The target is an Rv3235 family protein from Leucobacter.

Target sequence: MVNASRKLQGATENPPVPSLTHASMSKEGAHTAQQESQQTPSTLTIRTLALNAVEAVHGIRPLEQLSRYVTGEVFERLLLQRSLRRDRKAVYRDERRIVPLPGRIVSSMPHPGKIHAAVVMHTGERSFAVVLRLEKIESRWRATELAIL

Starting antibody Fv, numbered sequentially along each chain: VH: DVQLQESGPSLVKPSQTLSLTCSVTGDSITNNFWSWIRKFPGNRLEYMGYVYSDGNIYYNPSLKSRISITRDTSKNQYYLDLNSVTTEDTATYYCANRFGLYWGQGTLVTVSA VL: DIVLTQSPATLSVTPGNSVSLSCRASQSVDPLLHWYQQKSHESPRLLIKFANERLSGIPSRFSGSGSGTDFTLSINSVETEDFGMYFCQQNYGKPPTFGGGTKLEIK

Backbone model:
Amino acid sequence: MVNASRKLQGATENPPVPSLTHASMSKEGAHTAQQESQQTPSTLTIRTLALNAVEAVHGIRPLEQLSRYVTGEVFERLLLQRSLRRDRKAVYRDERRIVPLPGRIVSSMPHPGKIHAAVVMHTGERSFAVVLRLEKIESRWRATELAIL
Amino acid sequence: DVQLQESGPSLVKPSQTLSLTCSVTGDSITNNFWSWIRKFPGNRLEYMGYVYSDGNIYYNPSLKSRISITRDTSKNQYYLDLNSVTTEDTATYYCANRFGLYWGQGTLVTVSA
Amino acid sequence: DIVLTQSPATLSVTPGNSVSLSCRASQSVDPLLHWYQQKSHESPRLLIKFANERLSGIPSRFSGSGSGTDFTLSINSVETEDFGMYFCQQNYGKPPTFGGGTKLEIK
Repeated sequence: MVNASRKLQGATENPPVPSLTHASMSKEGAHTAQQESQQTPSTLTIRTLALNAVEAVHGIRPLEQLSRYVTGEVFERLLLQRSLRRDRKAVYRDERRIVPLPGRIVSSMPHPGKIHAAVVMHTGERSFAVVLRLEKIESRWRATELAIL
Repeated sequence: DVQLQESGPSLVKPSQTLSLTCSVTGDSITNNFWSWIRKFPGNRLEYMGYVYSDGNIYYNPSLKSRISITRDTSKNQYYLDLNSVTTEDTATYYCANRFGLYWGQGTLVTVSA
Repeated sequence: DIVLTQSPATLSVTPGNSVSLSCRASQSVDPLLHWYQQKSHESPRLLIKFANERLSGIPSRFSGSGSGTDFTLSINSVETEDFGMYFCQQNYGKPPTFGGGTKLEIK
């Protein structure tokens, strides 16, 4: 049997999000927390992940682009949150077009290989927080908890 | 360019273990979620299970006593083992990413004495 | 398991005409409902994700609609390459499940 037809049309999906540990970050206007994070993710990396998660929940960013940066449990929670936002469209119509700006970040490393972080997001009228816990799993930092408050 | 290819036997005897390999090229298997899906005669599709990028696994409860999904990140491969097969396990087996964007071509596995 | 019921089982159409394929779920799966095409001797191809989001490269004659438990795949002006099987798939409950399929064939 020949596998000549393996090129599927479904391959037109947007490519995965580039590594959050390195330079191609383009959304933050501050560009002030440029740090290398082979051992520890930079504040820019954490802020970018928080922003990308909010974008994915609002349907602005394909959710599958987060698959390399979060655990399965976090991914499934974000997927549920996205489905619930469609059910809430009548109440939150204006929020479907939100373009939040990440603000301050507070982070700590309570144990080796574990980071707790909170990123403030601004929408012009209100602020909210994204709370994250990150752990190093299989040589990569991943969000093991991510809550949009 | 992400590509998936199934490999393994096309014929398995009842009571044996069906073992398949999915070889992934064009991306690291730690960057995605990877699934096994099968299509029975008569066009019925069944989602068998998947492995998350962090190595955690979900199994369809209908198969949980018989199924194992594992991966080898150094070979960029993931695997299906289905124990104690019967003729009702005859199907075309696909590897795919969890989101349905990339599929292997499928491999027909016949369970027959 | 969440049951997806597709109707009709077979749909015969003359190229150039438009069709609608139905998928009904035993409980709400909105918007985690996806549509696949599978032609003879090919692997499934994702057409529509999240009920109505057409993938890049999928012809604009394909569209998805519906909410809650009732979903529709519409094909405007069917072309000869569109004949084959169509499956809906839900990603809301575990396990993910597929519908039984609709065969689109030439009239």

All structures and binding outcomes here are computer predictions, not measurements.

The first candidate changes heavy-chain serine 53 to alanine and light-chain alanine 51 to glutamate. Ser53 hydrogen-bonds to the target's Arg142 and Ser67 backbone; Ala51 has no steady contact. Is the effect on affinity positive, negative, or null?

Prediction: Strongly negative, with no reliable binding pose. Losing the serine hydroxyl is a plausible cause, though the added charge may contribute.

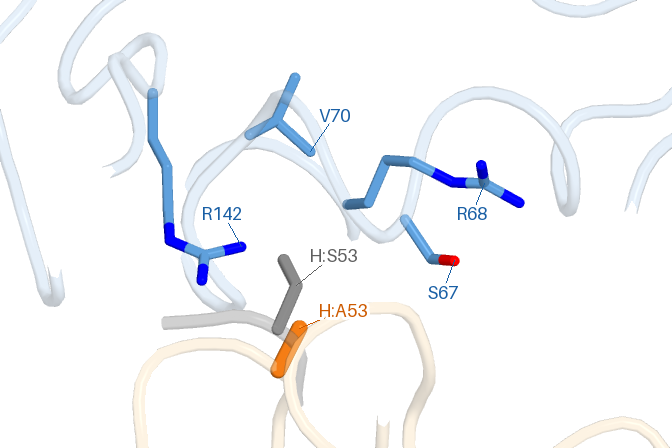
Heavy-chain serine 53 to alanine (old side chain gray, new orange), with target Ser67, Arg68, Val70 and Arg142 in blue. Here and below, any dashes link polar atoms that lie close in one sampled model; the discussion ignores those that don't recur across predictions.

Next come heavy-chain aspartate 54 to glutamate, light-chain phenylalanine 50 to tyrosine and light-chain leucine 55 to valine. Asp54 meets target Thr71, Arg142 and the Gly72 backbone, Phe50 rests against Leu79 and Arg82, and Leu55 has no steady contact. Is binding unchanged?

Prediction: No, binding goes up, and this becomes the parent. The pose shifts, Glu54 keeps the aspartate's contacts, and Val55 stays clear. Tyr50 retains Leu79 and hydrogen-bonds to Glu64 and, through its backbone, Arg86. Its hydroxyl may help, but no mutation is tested alone.

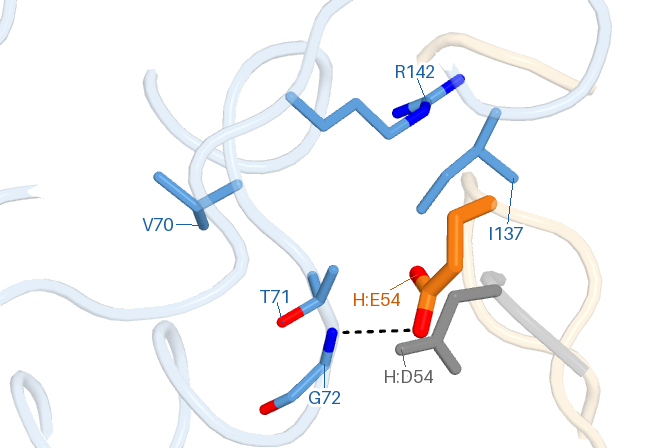
Heavy-chain aspartate 54 to glutamate, near target Thr71, Gly72 and Arg142.

Heavy-chain Phe33 lies against target Ser67 and Phe75, while heavy-chain Tyr50 grazes Glu76. Does changing phenylalanine 33 to tyrosine and tyrosine 50 to serine strengthen binding?

Prediction: No, binding gets much weaker. Tyr33 adds hydrogen bonds to the Val70 and Thr71 backbone, and Ser50 loses contact. The contacts hardly explain the drop; burying a hydroxyl or removing a supporting ring may be costly.

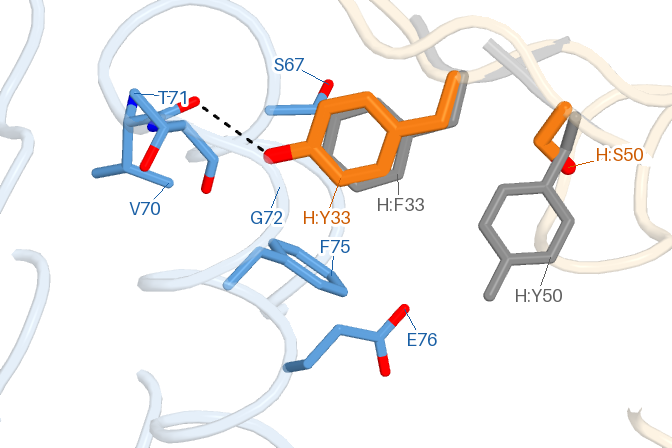
Heavy-chain phenylalanine 33 to tyrosine and tyrosine 50 to serine, near target Ser67, Val70, Thr71, Phe75 and Glu76.

In the heavy chain, Glu54 meets target Thr71, Gly72 and Arg142, Phe99 nestles against Glu64, Ser67 and Phe75, and Leu101 has no steady contact. Are glutamate 54 to aspartate, phenylalanine 99 to methionine and leucine 101 to phenylalanine together expected to increase affinity?

Prediction: No; a large decrease is expected, with no dependable pose. Aspartate made the same contacts earlier, so suspicion falls more on the other mutations, especially the lost ring at 99.

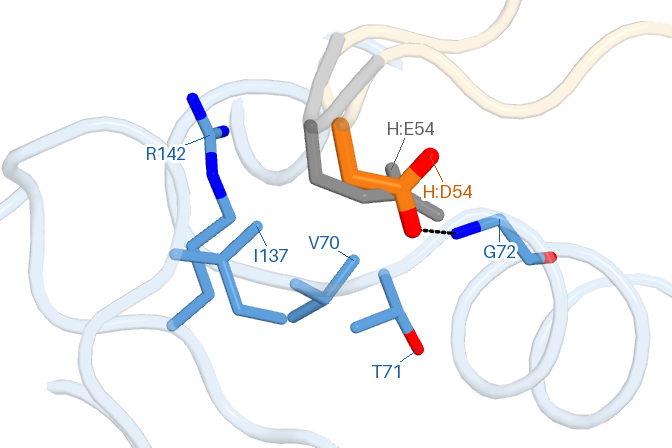
Heavy-chain glutamate 54 to aspartate, near target Thr71, Gly72 and Arg142.

Heavy-chain Tyr52 covers target Gly72 and hydrogen-bonds to Glu76, while light-chain Asp30 sits near the like-charged Asp87. Which way does affinity move with tyrosine 52 to serine and aspartate 30 to serine?

Prediction: Downward. Ser52 loses contact, though Ser30 hydrogen-bonds to Asp87 and heavy-chain Tyr50 and Arg98 engage Glu76. Losing the ring probably outweighs the relief from repulsion.

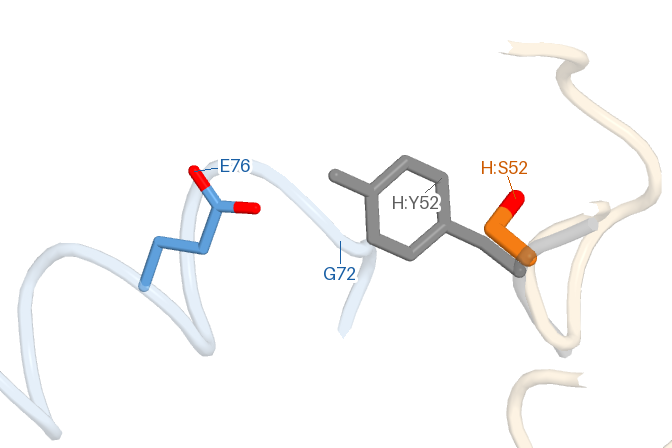
Heavy-chain tyrosine 52 to serine, near target Gly72 and Glu76.

Another candidate changes heavy-chain aspartate 27 to asparagine, serine 28 to asparagine and tyrosine 52 to tryptophan. Only Tyr52 steadily touches the target, at Gly72 and Glu76. Is the effect positive, negative, or null?

Prediction: Sharply negative, and the pose becomes uncertain. Tryptophan is bulkier and lacks the hydroxyl, so it may fit poorly, though the asparagines could also matter.

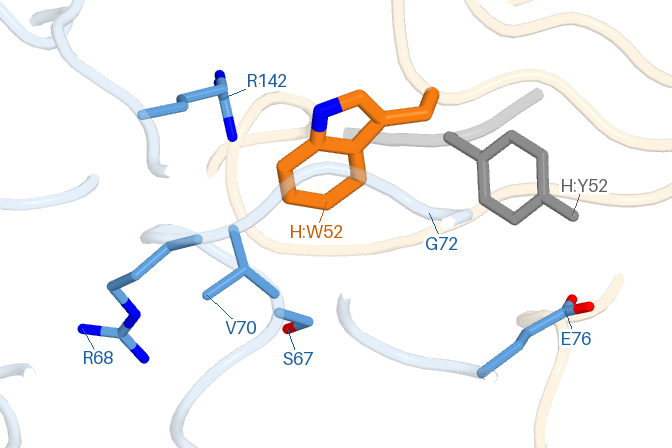
Heavy-chain tyrosine 52 to tryptophan, overlaid on the parent's pose near target Gly72 and Glu76.

Heavy-chain Thr30 hydrogen-bonds to target Arg140 and, through its backbone, Arg142; heavy-chain Gly26 has no steady contact. Do glycine 26 to histidine and threonine 30 to asparagine leave binding unchanged?

Prediction: No, binding falls steeply, with no trustworthy pose. Asparagine may not reproduce threonine's bonding geometry, or the loop may need glycine's flexibility.

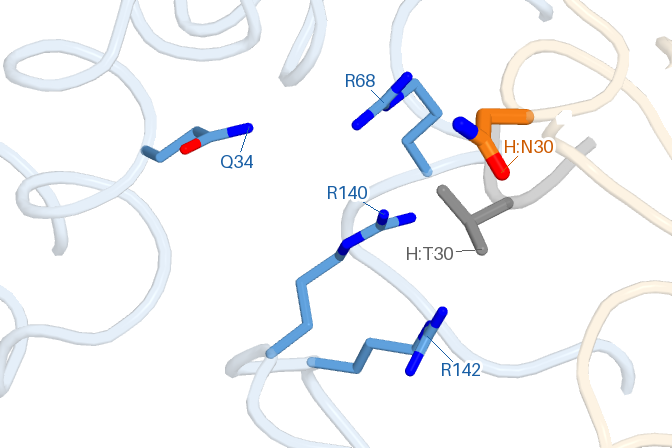
Heavy-chain threonine 30 to asparagine, near target Arg68, Arg140 and Arg142.

Now heavy-chain tyrosine 52 goes to arginine, serine 53 to glycine and phenylalanine 99 to glycine. Tyr52 meets target Gly72 and Glu76, Ser53 meets Ser67 and Arg142, and Phe99 meets Glu64, Ser67 and Phe75. Does this strengthen binding?

Prediction: No, binding is far weaker, and no clear pose emerges. Stripping both rings and the serine hydroxyl probably removes too much of the interface.

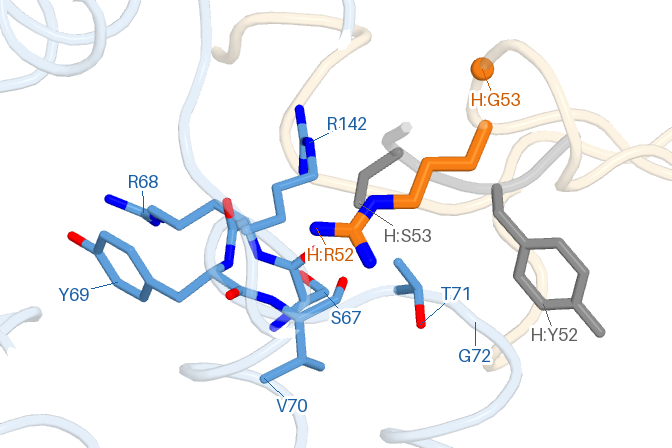
Heavy-chain serine 53 to glycine and tyrosine 52 to arginine, overlaid on the parent's pose near target Ser67, Gly72 and Arg142.

Light-chain Tyr50 contacts target Glu64, Leu79 and Arg86; heavy-chain Asp27 has no steady partner. Are aspartate 27 to proline and tyrosine 50 to phenylalanine expected to increase affinity?

Prediction: No; a steep decrease is expected, without a reliable pose. Phenylalanine cannot hydrogen-bond to Glu64, but the starting design docked with it, so proline may also distort its loop.

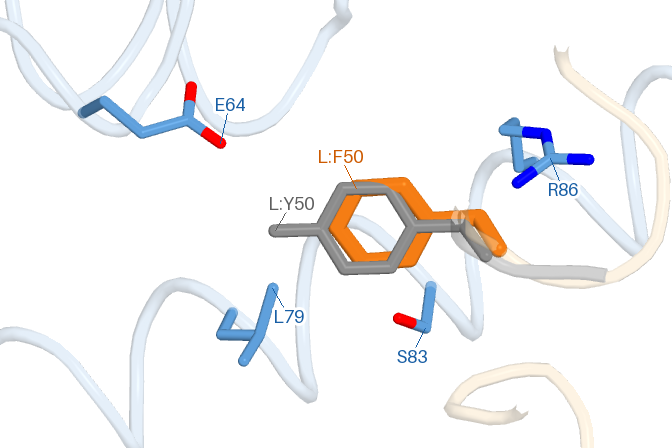
Light-chain tyrosine 50 to phenylalanine, overlaid on the parent's pose near target Glu64, Leu79 and Arg86.

Heavy-chain Asn32 only brushes target Ser67, and heavy-chain Leu101 makes no lasting contact. Which way does affinity move with asparagine 32 to alanine and leucine 101 to tyrosine?

Prediction: Upward, making this the parent. Ala32 still brushes Ser67, while Tyr101 reaches Glu64. The added contact may explain the gain, though alanine's share is unknown.

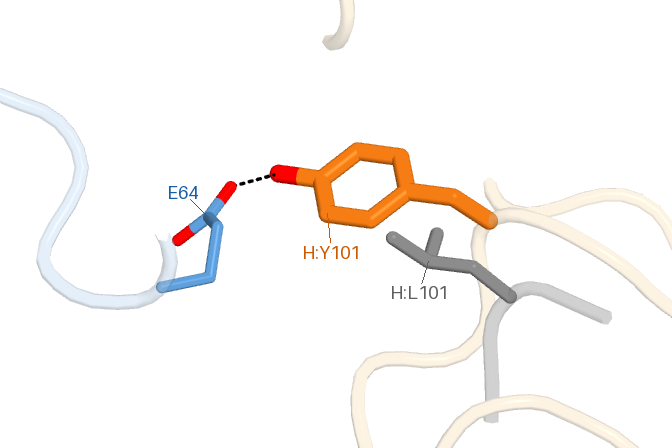
Heavy-chain leucine 101 to tyrosine, beside target Glu64.

Heavy-chain Asn31 contacts target Ser67, Arg68 and Arg140, and heavy-chain Tyr52 still meets Gly72 and Glu76. Is the effect of asparagine 31 to tyrosine with tyrosine 52 to serine positive, negative, or null?

Prediction: Heavily negative, with the pose unresolved. Ser52 featured in an earlier decline, and a ring at 31 may additionally disrupt the hydrogen bond to Arg140.

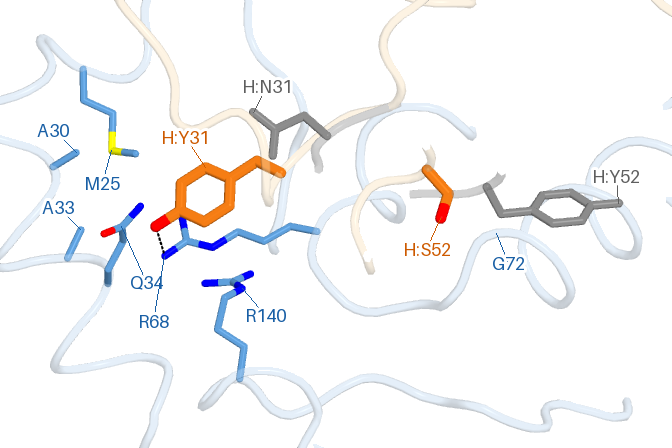
Heavy-chain asparagine 31 to tyrosine and tyrosine 52 to serine, near target Arg68, Gly72 and Arg140.

Heavy-chain Tyr101 leans on target Glu64, and light-chain Leu32 on Leu79 and Ser83. Do tyrosine 101 to phenylalanine and leucine 32 to arginine leave binding unchanged?

Prediction: No, binding drops greatly, and no convincing pose remains. A charge probably suits the Leu79 patch poorly, although Phe101 also appeared in an earlier large decline.

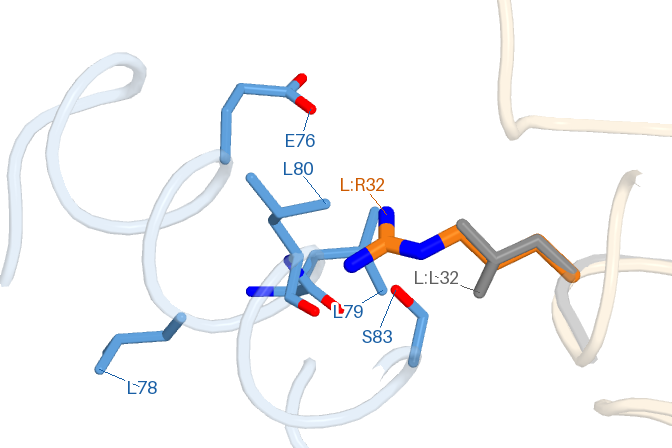
Light-chain leucine 32 to arginine, overlaid on the parent's pose near target Leu79, Leu80 and Ser83.

In this parent, light-chain Asp30 has no steady contact, and light-chain Pro31 touches target Ser83. Does changing aspartate 30 to isoleucine and proline 31 to isoleucine strengthen binding?

Prediction: Yes, and this becomes the parent. Ile30 lies against Ser83, Leu84 and Asp87, and Ile31 against Ser83 and Arg86. The pose shifts, and light-chain Lys94 pairs with Glu76. The nonpolar pair probably covers this helix better, while removing an acid near Asp87.

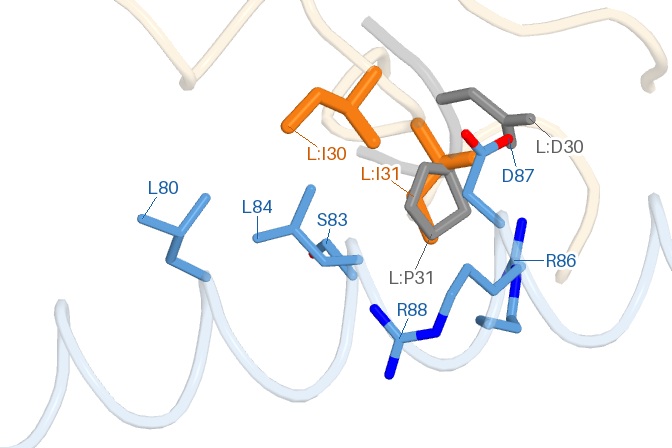
Light-chain aspartate 30 to isoleucine and proline 31 to isoleucine, near target Ser83, Leu84, Arg86 and Asp87.

Heavy-chain Phe33 sits against target Ser67 and Phe75, and light-chain Ile31 against Ser83 and Arg86. Are phenylalanine 33 to valine and isoleucine 31 to tyrosine expected to increase affinity?

Prediction: No; a large decrease is expected. Val33 loses contact, Tyr31 touches Arg86 and Asp87, and in the shifted pose heavy-chain Thr30 releases Arg140. Valine is probably too short to replace the ring, though Tyr31 may contribute.

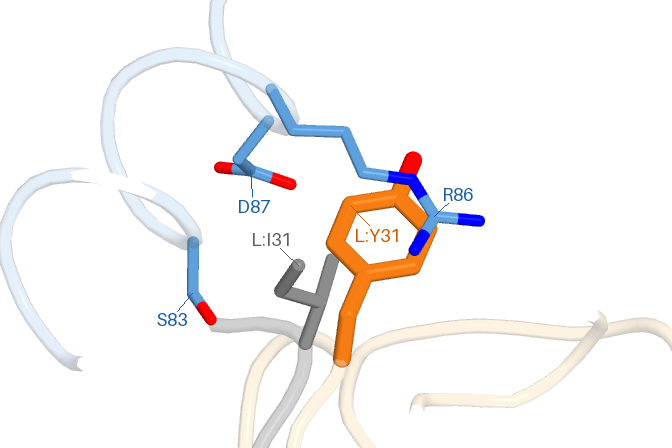
Light-chain isoleucine 31 to tyrosine, near target Ser83, Arg86 and Asp87.

Heavy-chain Phe99 contacts target Glu64, Ser67 and Phe75, while light-chain Leu32 contacts Leu79 and Ser83. Which way does affinity move with phenylalanine 99 to tyrosine and leucine 32 to methionine?

Prediction: It stays about level, and the parent is kept. Tyr99 meets Phe75 and Leu79, and Met32 keeps leucine's partners. As the pose shifts, light-chain Lys49 and Tyr50 release Glu64, and Tyr50 engages Arg82. Gains and losses seem to cancel.

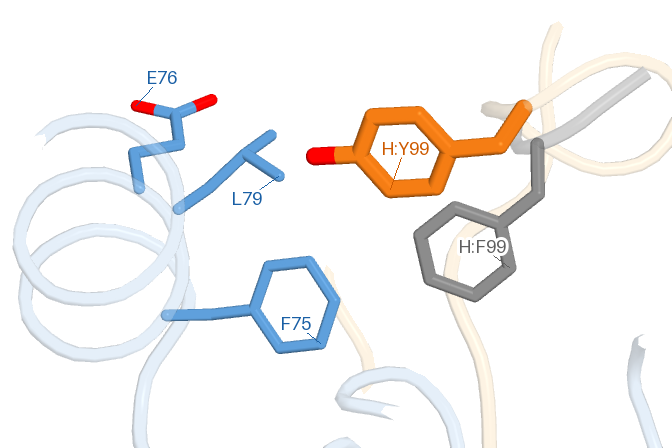
Heavy-chain phenylalanine 99 to tyrosine, with the parent overlaid on the new pose near target Phe75, Glu76 and Leu79.

Heavy-chain Phe99 lies against target Glu64, Ser67 and Phe75, and light-chain Tyr50 meets Glu64, Leu79 and Arg86. Is the effect of phenylalanine 99 to leucine with tyrosine 50 to phenylalanine positive, negative, or null?

Prediction: Strongly negative, with no credible pose. Losing the ring at 99, the hydroxyl at 50, or both could be responsible.

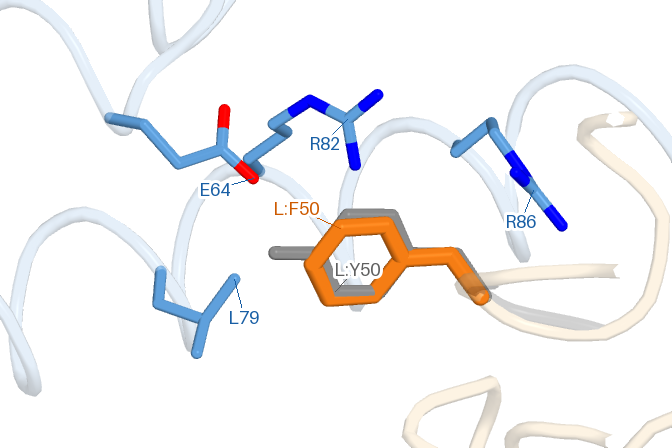
Light-chain tyrosine 50 to phenylalanine, overlaid on the parent's pose near target Glu64, Leu79, Arg82 and Arg86.

The best design carries heavy-chain Ala32, Glu54 and Tyr101 with light-chain Ile30, Ile31, Tyr50 and Val55. It has a confidently modelled interface and is predicted to bind far better than the start.

Final sequence: VH: DVQLQESGPSLVKPSQTLSLTCSVTGDSITNAFWSWIRKFPGNRLEYMGYVYSEGNIYYNPSLKSRISITRDTSKNQYYLDLNSVTTEDTATYYCANRFGYYWGQGTLVTVSA VL: DIVLTQSPATLSVTPGNSVSLSCRASQSVIILLHWYQQKSHESPRLLIKYANERVSGIPSRFSGSGSGTDFTLSINSVETEDFGMYFCQQNYGKPPTFGGGTKLEIK

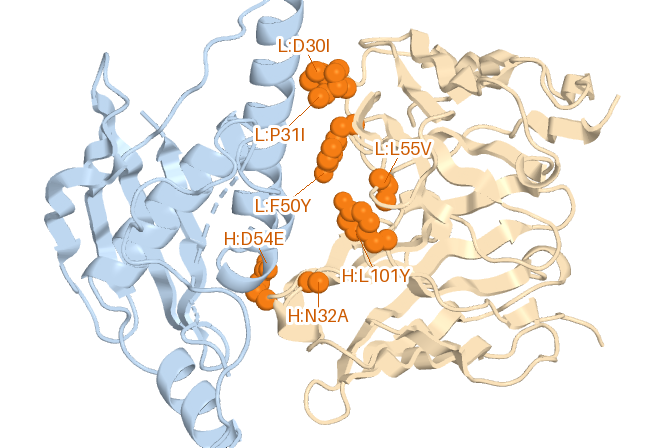
The final complex, with the target pale blue, the binder pale orange and the mutated side chains as orange spheres.

What does this target want from a binder? With the caution that mutations always came in groups, the predictions favor aromatic heavy-chain residues against its helical surface: Phe33 and phenylalanine or tyrosine at 99 beside Phe75, Tyr52 over Gly72 and Glu76, and Tyr101 at Glu64. They favor keeping the small, polar heavy-chain Thr30, Asn31 and Ser53 against Ser67, Arg140 and Arg142, with an acid at 54.

In the light chain, they favor isoleucines at 30 and 31 and leucine or methionine at 32, along the target helix from Leu79 to Asp87, plus Tyr50 within reach of Glu64. Complementary charges complete the modelled interface: light-chain Lys49 with Glu64, Glu53 with Arg82 and Arg86, and Lys94 with Glu76, along with heavy-chain Arg71 with Glu138.

The predictions argue against replacing the contacting rings with nonaromatic side chains, enlarging heavy-chain 30, 31 or 52, removing the hydroxyl from heavy-chain Ser53 or light-chain Tyr50, and placing a charge at light-chain 32.